A nanobody on the strand and helix face of ydhR

The surface covered by the binder is the mono-oxygenase ydhR from Actinomycetes, where the edges of several strands meet neighbouring helices. The strands offer a mostly greasy floor (Y2, V6, W8, Y56, V84, V86), with the polar Q4 among them. The helices add acidic E62 and D65, small A61 and A68, and basic R72 and R75, while P80 and P81 form a hydrophobic loop nearby. Every structure and every judgement of binding here was computed, and nothing was tested at the bench.

Target sequence: MYLQFVLWDLSKSDVSVEDLRGYLRDYAVEAYSRLPGMRLKMWFANPERQVWGAVYLWDGAEYMDGPARVSRAVRLIGYPPTSVSVFEVEAVAEGDSAYENLTALGRAFT

The binder is a nanobody, numbered sequentially along the chain shown rather than by an antibody scheme.

Starting nanobody: QVQLQESGGGLVQAGGSLRLSCAASGSLISLYSMGWYRQAPGKQRELVAHSYYGVVSKYADSVKGRFTISRDNAKNTVYLQMNSLKPEDTAVYYCNARPGPFADEPEDYWGQGTQVTVSS

Computed backbone of the complex, before any changes:
Amino acid sequence: MYLQFVLWDLSKSDVSVEDLRGYLRDYAVEAYSRLPGMRLKMWFANPERQVWGAVYLWDGAEYMDGPARVSRAVRLIGYPPTSVSVFEVEAVAEGDSAYENLTALGRAFT
Amino acid sequence: QVQLQESGGGLVQAGGSLRLSCAASGSLISLYSMGWYRQAPGKQRELVAHSYYGVVSKYADSVKGRFTISRDNAKNTVYLQMNSLKPEDTAVYYCNARPGPFADEPEDYWGQGTQVTVSS
Repeated sequence: MYLQFVLWDLSKSDVSVEDLRGYLRDYAVEAYSRLPGMRLKMWFANPERQVWGAVYLWDGAEYMDGPARVSRAVRLIGYPPTSVSVFEVEAVAEGDSAYENLTALGRAFT
Repeated sequence: QVQLQESGGGLVQAGGSLRLSCAASGSLISLYSMGWYRQAPGKQRELVAHSYYGVVSKYADSVKGRFTISRDNAKNTVYLQMNSLKPEDTAVYYCNARPGPFADEPEDYWGQGTQVTVSS
């Protein structure tokens, strides 16, 4: 099981975090939800620092190529990520959260 | 866009070794899942080895234990060490980069290829 981080510096892009929230609502969350071997993806941002990113939890390394078929991020942002980092998962704890599931959570949906 | 240039191919006797290099420019190999493929005349291109961001590597069954993929991010270069070569390893070898999380289209980036010929 593998954890993957992808980060963009938006400072040279014509798109904003709010534009990318629209991309999430209108397309990306649904499109990524169908990817094989993707246990979870969370997108995150810091608008003040102009950072956009995501973290994936993959069942196996062979699934990491799947986003190439659905991602529109390079076209929207205009350039490749600042960084891609991958780690093998050493352990997982699933805690006692107030949320029974993560569906429809996040700033793009509020 | 990343551009890939293979080198290190040539003619070698069975049982010999070669080291292929793939120099990348225009982007950093650390952003890509990197691999080697080969194509013999009249055959389909087949996977030889793939490095998922340097964390895990996968190999075709026919090359396991003989071939090793590696990368040097500082030199922006991917390598294929090929040991115990057999005549059936004769092919054009291609370097491949997959832009996984950021591609707009489902196409990989490919080098021009380097010929490897293994004689009996």

In the starting model, L31 of CDR1 and Y53 and V55 of CDR2 lay against the strands, and CDR2's K58 paired with the target's E62. In CDR3, R98 formed a salt bridge with D65, F102 sat among W8, V74, P80 and P81, and D104 paired with R75. This design was the first template; each candidate was compared with the template of the moment.

The first candidate carried Y to L at position 53, in CDR2. Predicted binding after this substitution was weaker, so the template stayed. Y53 had rested on the target's M64, V84 and V86; L53 could not be placed with confidence. Leucine is greasy enough for those neighbours, but it lacks tyrosine's aromatic ring and hydroxyl, which may be what was missed.

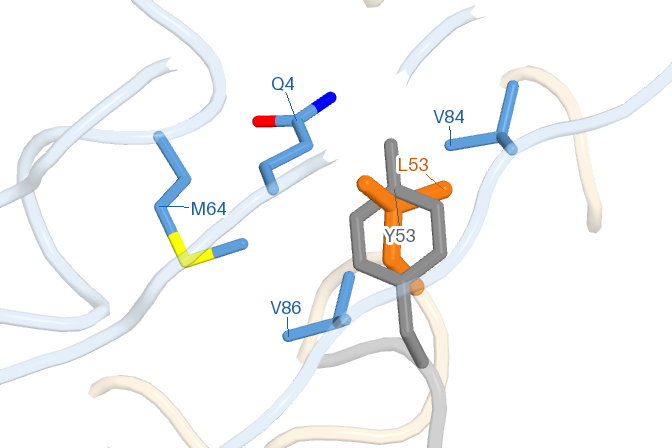
Close-up of Y to L at position 53, with the old side chain in gray, the new one in orange and target residues including M64, V84 and V86 in blue. Each close-up shows one of several predicted models, with close polar atoms joined by dashes; the description keeps to bonds found in a majority of the models.

Next came two CDR3 substitutions together, A to G at position 103 and E to A at position 105. Seemingly, this variant's predicted affinity for the target was much higher than the template's, and it became the new template. Position 103 went from resting on the target's A68 to grazing A68 and S71, and position 105 kept only a slight touch on A68, losing one to R75. These contacts do not explain so large a gain, nor can it be assigned to either substitution.

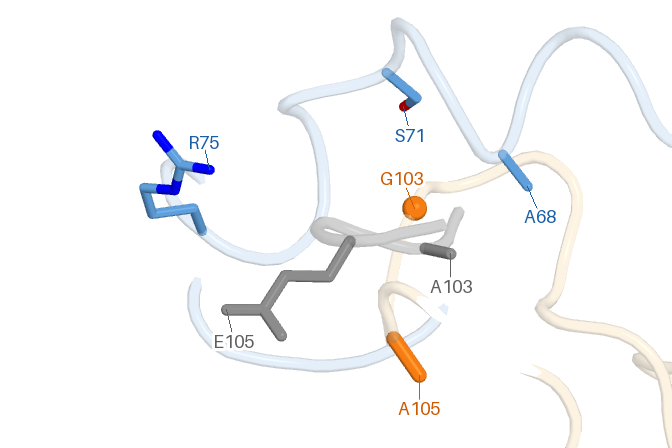
Close-up of A to G at position 103 and E to A at position 105, with the target's A68, S71 and R75.

The following candidate paired V to G at position 56 in CDR2 with R to K at position 98 in CDR3. Against the template, the variant was predicted to bind more weakly, and it was dropped. V56 had covered the target's Y2, and G56 held nothing steadily. R98 had a salt bridge with D65, which K98 merely grazed despite keeping the positive charge. The loss of both contacts probably contributed, in unknown shares.

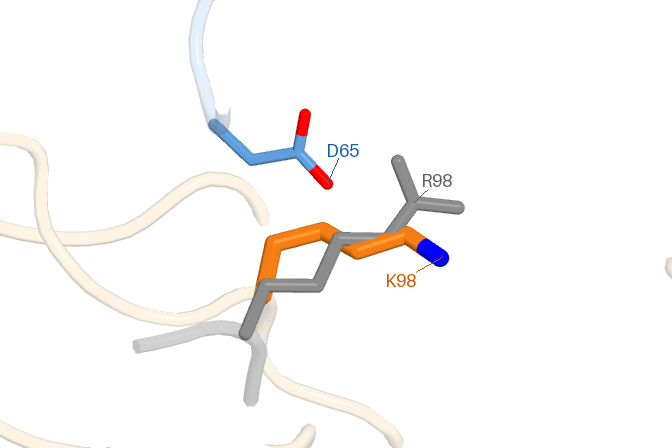
Close-up of R to K at position 98, with the target's D65.

Two neighbours in CDR3 then changed at once: P to G at position 101 and F to W at position 102. Introduced into the template, the pair produced a predicted gain in binding to the target and was carried forward. P101 had touched P67 and V84; G101 instead made backbone hydrogen bonds with Y56 and M64. W102 kept F102's packing on W8, V74, P80 and P81, though it gave up backbone bonds to S71 and V74. The new bonds at G101 may have helped, but the pair was never separated.

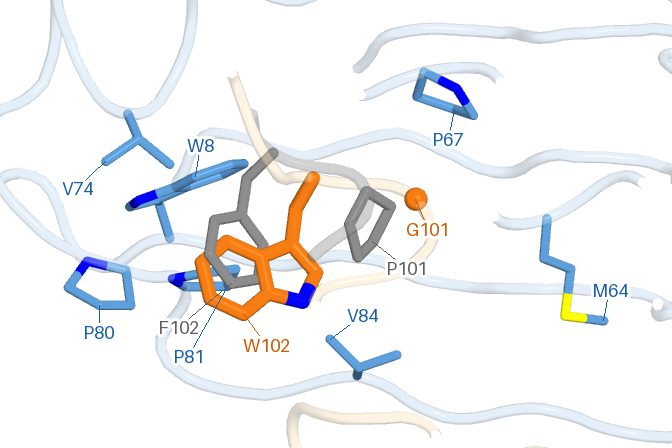
Close-up of P to G at position 101 and F to W at position 102, with target residues including W8, M64, V74 and P81.

Another CDR3 pair was G to P at position 100 and A to E at position 105. When both were introduced, the complex with the target was predicted to be far weaker, and the template was kept. The backbone bond from G100 to the target's Q4 disappeared, as did both of G101's backbone bonds and D104's bond to the backbone of R75. Proline stiffens a chain, which could have disturbed the loop, though E105 changed alongside it.

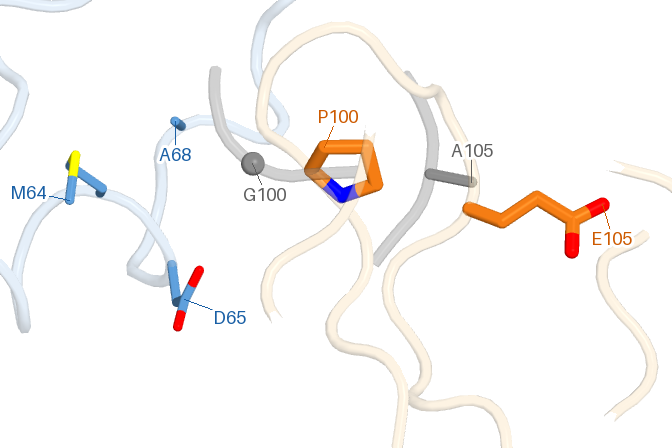
Close-up of G to P at position 100 and A to E at position 105, with the target's M64, D65 and A68.

One candidate joined Y to F at position 53 in CDR2 with G to E at position 101 in CDR3. Predicted binding after these substitutions was much weaker, and neither was kept. Y53 had packed on M64, V84 and V86, while G101 had bonded through its backbone to Y56 and M64. Neither replacement could be placed reliably. A bulky, charged glutamate seems a poor substitute for glycine there, but the pairing leaves phenylalanine's share open.

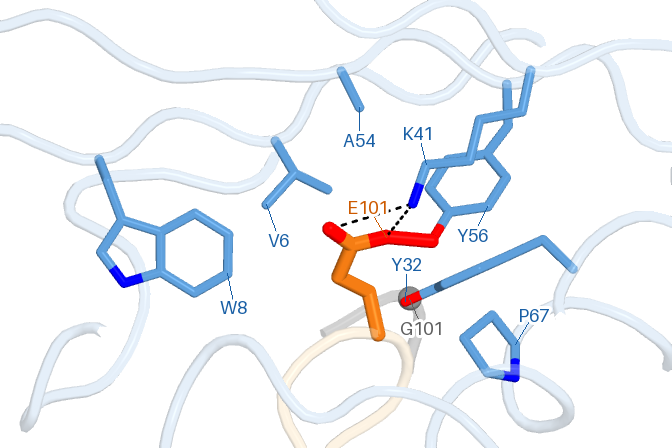
Close-up of G to E at position 101, with target residues including V6, W8, Y56 and P67.

L to W at position 31 in CDR1 was then combined with G to L at position 101 in CDR3. Seemingly, the variant's predicted affinity was far lower than the template's, so it was set aside. W31 actually spread over more of the target, reaching P81, T82, S83 and V84. L101, however, packed on V84 in place of glycine's two backbone bonds, and W102 lost W8. The added bulk at 101 may have cost more than the wider tryptophan returned.

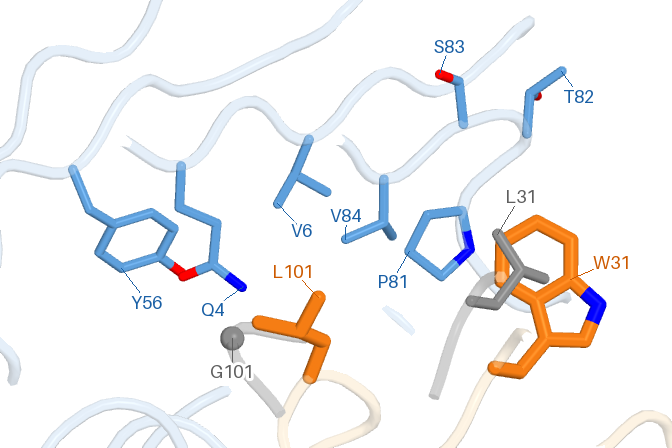
Close-up of L to W at position 31 and G to L at position 101, with target residues including Y56, P81, S83 and V84.

The next pair was Y to A at position 52 in CDR2 and W to Y at position 102 in CDR3. Against the template, the variant was predicted to bind far more weakly, and it went no further. Y52 had lain on the target's A61, whereas A52 touched M64. Y102 still reached V74 and P81 but left W8 and P80, and G100 lost its bond to Q4. New hydrogen bonds from S33 and H50 to D65 did not compensate. Tyrosine's smaller ring may cover this patch less well, though A52 could share the blame.

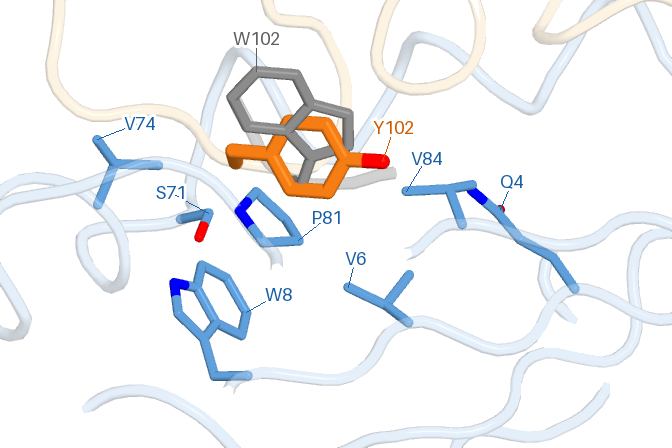
Close-up of W to Y at position 102, with target residues including W8, V74, P81 and V84.

Position 102 changed again, W to F, together with G to I at position 103, both in CDR3. Introduced into the template, they produced a large predicted loss in binding to the target and were rejected. F102 moved to V6, P81 and V84, while I103 packed on P80. The backbone bonds from G100 to Q4 and from G101 to Y56 and M64 all vanished. Bulky isoleucine in place of glycine may have displaced the loop, but the two effects cannot be separated.

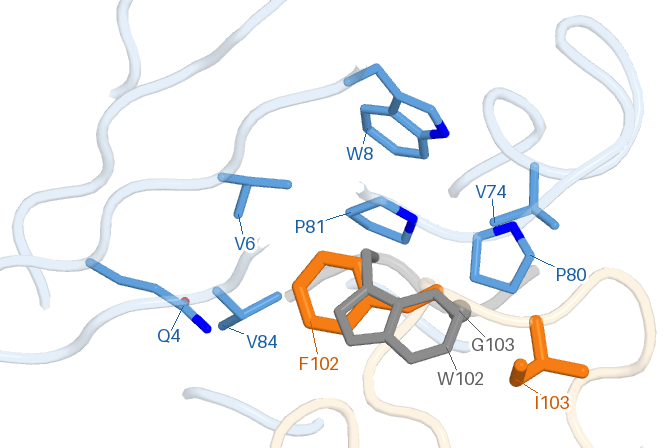
Close-up of W to F at position 102 and G to I at position 103, with target residues including V6, W8, V74 and P80.

A single CDR1 substitution followed, S to K at position 33. When it was introduced, the complex with the target was predicted to be weaker, and the template stood. S33 had only grazed the target's D65; K33 formed a salt bridge with it. Opposite charges should attract, so the contacts do not explain the loss.

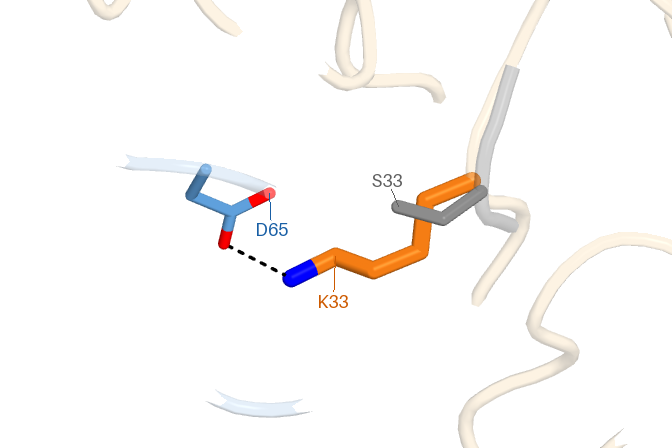
Close-up of S to K at position 33, with the target's D65.

The same S to K at position 33 was also tried with G to I at position 101 in CDR3. Predicted binding after the two substitutions was much weaker, and the template was retained. K33 again paired with D65. I101 packed on V6 but gave up glycine's bonds to Y56 and M64, and W102 lost W8. Since K33 alone had cost less, the extra loss points to I101, whose bulk may not suit this spot.

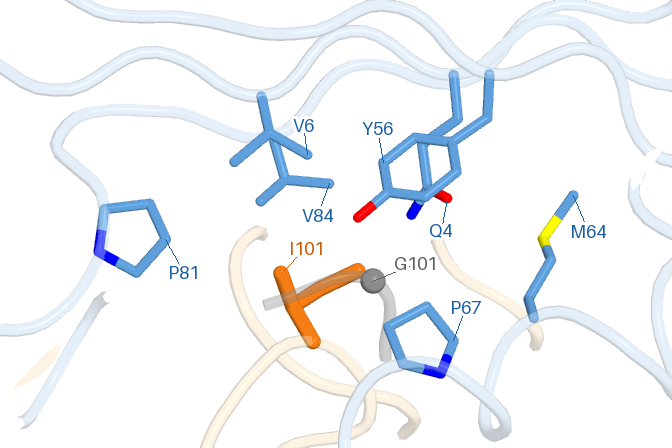
Close-up of G to I at position 101, with target residues including V6, Y56, M64 and V84.

Another candidate combined Y to G at position 53 in CDR2 with D to N at position 104 in CDR3. Seemingly, its predicted affinity for the target was far lower than the template's, and it was discarded. Y53 had covered M64, V84 and V86; D104 had packed on R72, V74 and R75 and held a salt bridge with R75. Neither new residue had a dependable position. Glycine has no side chain to cover the strands and asparagine has no charge to pair with arginine, so both may have contributed.

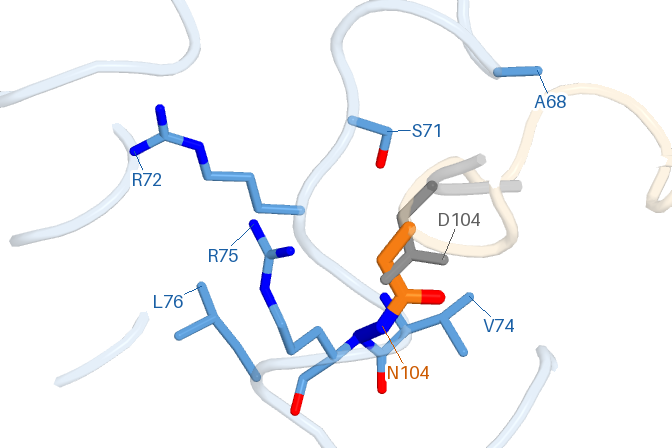
Close-up of D to N at position 104, with target residues including S71, R72, V74 and R75.

At position 100 in CDR3, G was replaced by D. Against the template, the variant was predicted to bind tighter, and it became the new template. D100 kept the backbone bond to Q4 and added packing on M64 and D65. In exchange, Y53 left M64, R98 lost its salt bridge with D65, and W102 left W8. The extra side-chain contact may have helped, although an acid beside acidic D65 is not an obvious match.

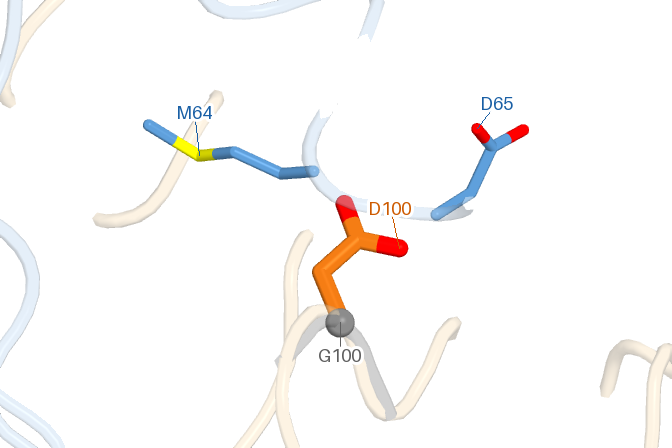
Close-up of G to D at position 100, with the target's M64 and D65.

P to L at position 106, near the end of CDR3, came next. Introduced into the template, it produced essentially no net change in predicted binding to the target, and the template was left as it was. P106 had only grazed A68, while L106 packed on A68 and R69. D104 lost its backbone bond to R75, which may have offset the added greasy contact.

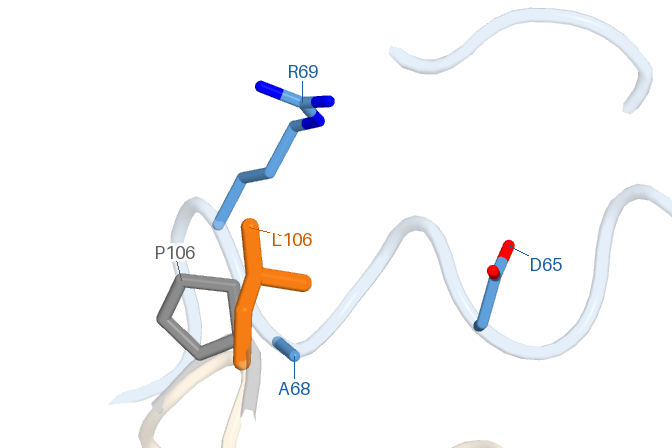
Close-up of P to L at position 106, with the target's D65, A68 and R69.

Position 53 in CDR2 was revisited with Y to K. When this was introduced, the complex with the target was predicted to be far weaker, and the tyrosine stayed. K53 touched the same two target residues as Y53, V84 and V86. The difference may lie in chemistry rather than reach, since a charged lysine is a poor partner for two valines.

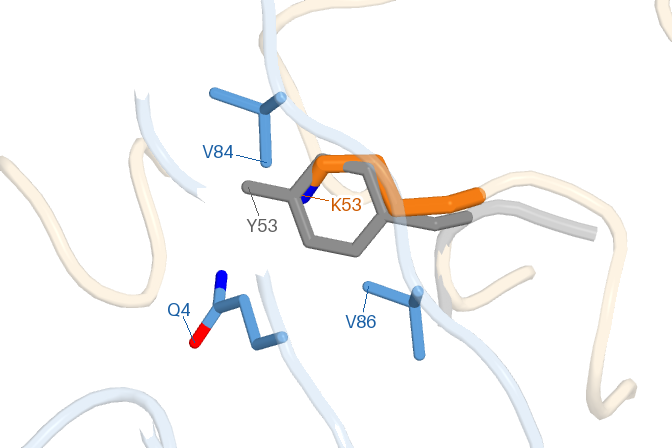
Close-up of Y to K at position 53, with the target's Q4, V84 and V86.

D to P at position 100 in CDR3 was tested alone. Predicted binding after this substitution was much weaker, and the template did not change. P100 lost the bond to Q4 and the packing on M64 and D65. G101's bonds to Y56 and M64 also went, along with D104's bond to S71. Proline's rigidity may again have disturbed the loop, this time with no second substitution to confuse the reading.

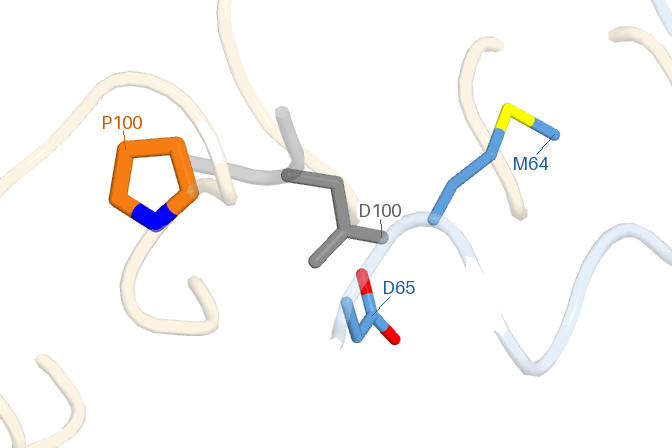
Close-up of D to P at position 100, with the target's M64 and D65.

The best design overall was therefore the one that gained D100, carrying G101, W102, G103 and A105 from earlier rounds. It was predicted to bind far better than the starting nanobody, with a confidently modelled interface.

Final nanobody: QVQLQESGGGLVQAGGSLRLSCAASGSLISLYSMGWYRQAPGKQRELVAHSYYGVVSKYADSVKGRFTISRDNAKNTVYLQMNSLKPEDTAVYYCNARPDGWGDAPEDYWGQGTQVTVSS

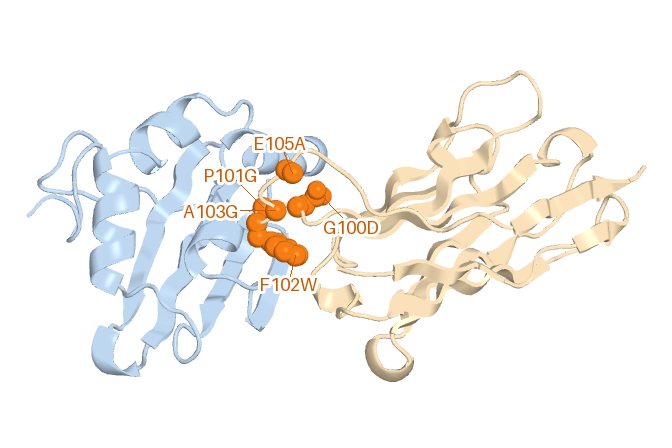
The whole final complex, with the target in pale blue, the binder in pale orange and the side chains that differ from the start as orange spheres.

The predictions favor a binder that covers the greasy strands with CDR2 and threads a closely fitted CDR3 along the helices. Position 53 wants tyrosine over V84 and V86: leucine and lysine each lost alone, and phenylalanine and glycine lost in company. Position 100 favors aspartate over glycine, and proline should be avoided. Position 101 wants glycine, whose backbone bonds with Y56 and M64; isoleucine appeared harmful, and leucine and glutamate fared badly in pairs. Tryptophan at 102 suits the patch around V74, P80 and P81, though its alternatives were never tested alone. D104 matches R75 in charge, and its asparagine variant failed only alongside a change at 53.

Other lessons are looser. Small residues at 103 and 105 came with a large gain, but only as a pair. Retaining V56 and R98 looks sensible, though they too were changed together. Serine at 33 is preferable to lysine, a reminder that a new salt bridge does not guarantee a better prediction. Position 106 seems tolerant of leucine. Above all, the predictions advise against bulk at 101 and proline at 100, where the loop's backbone meets the target.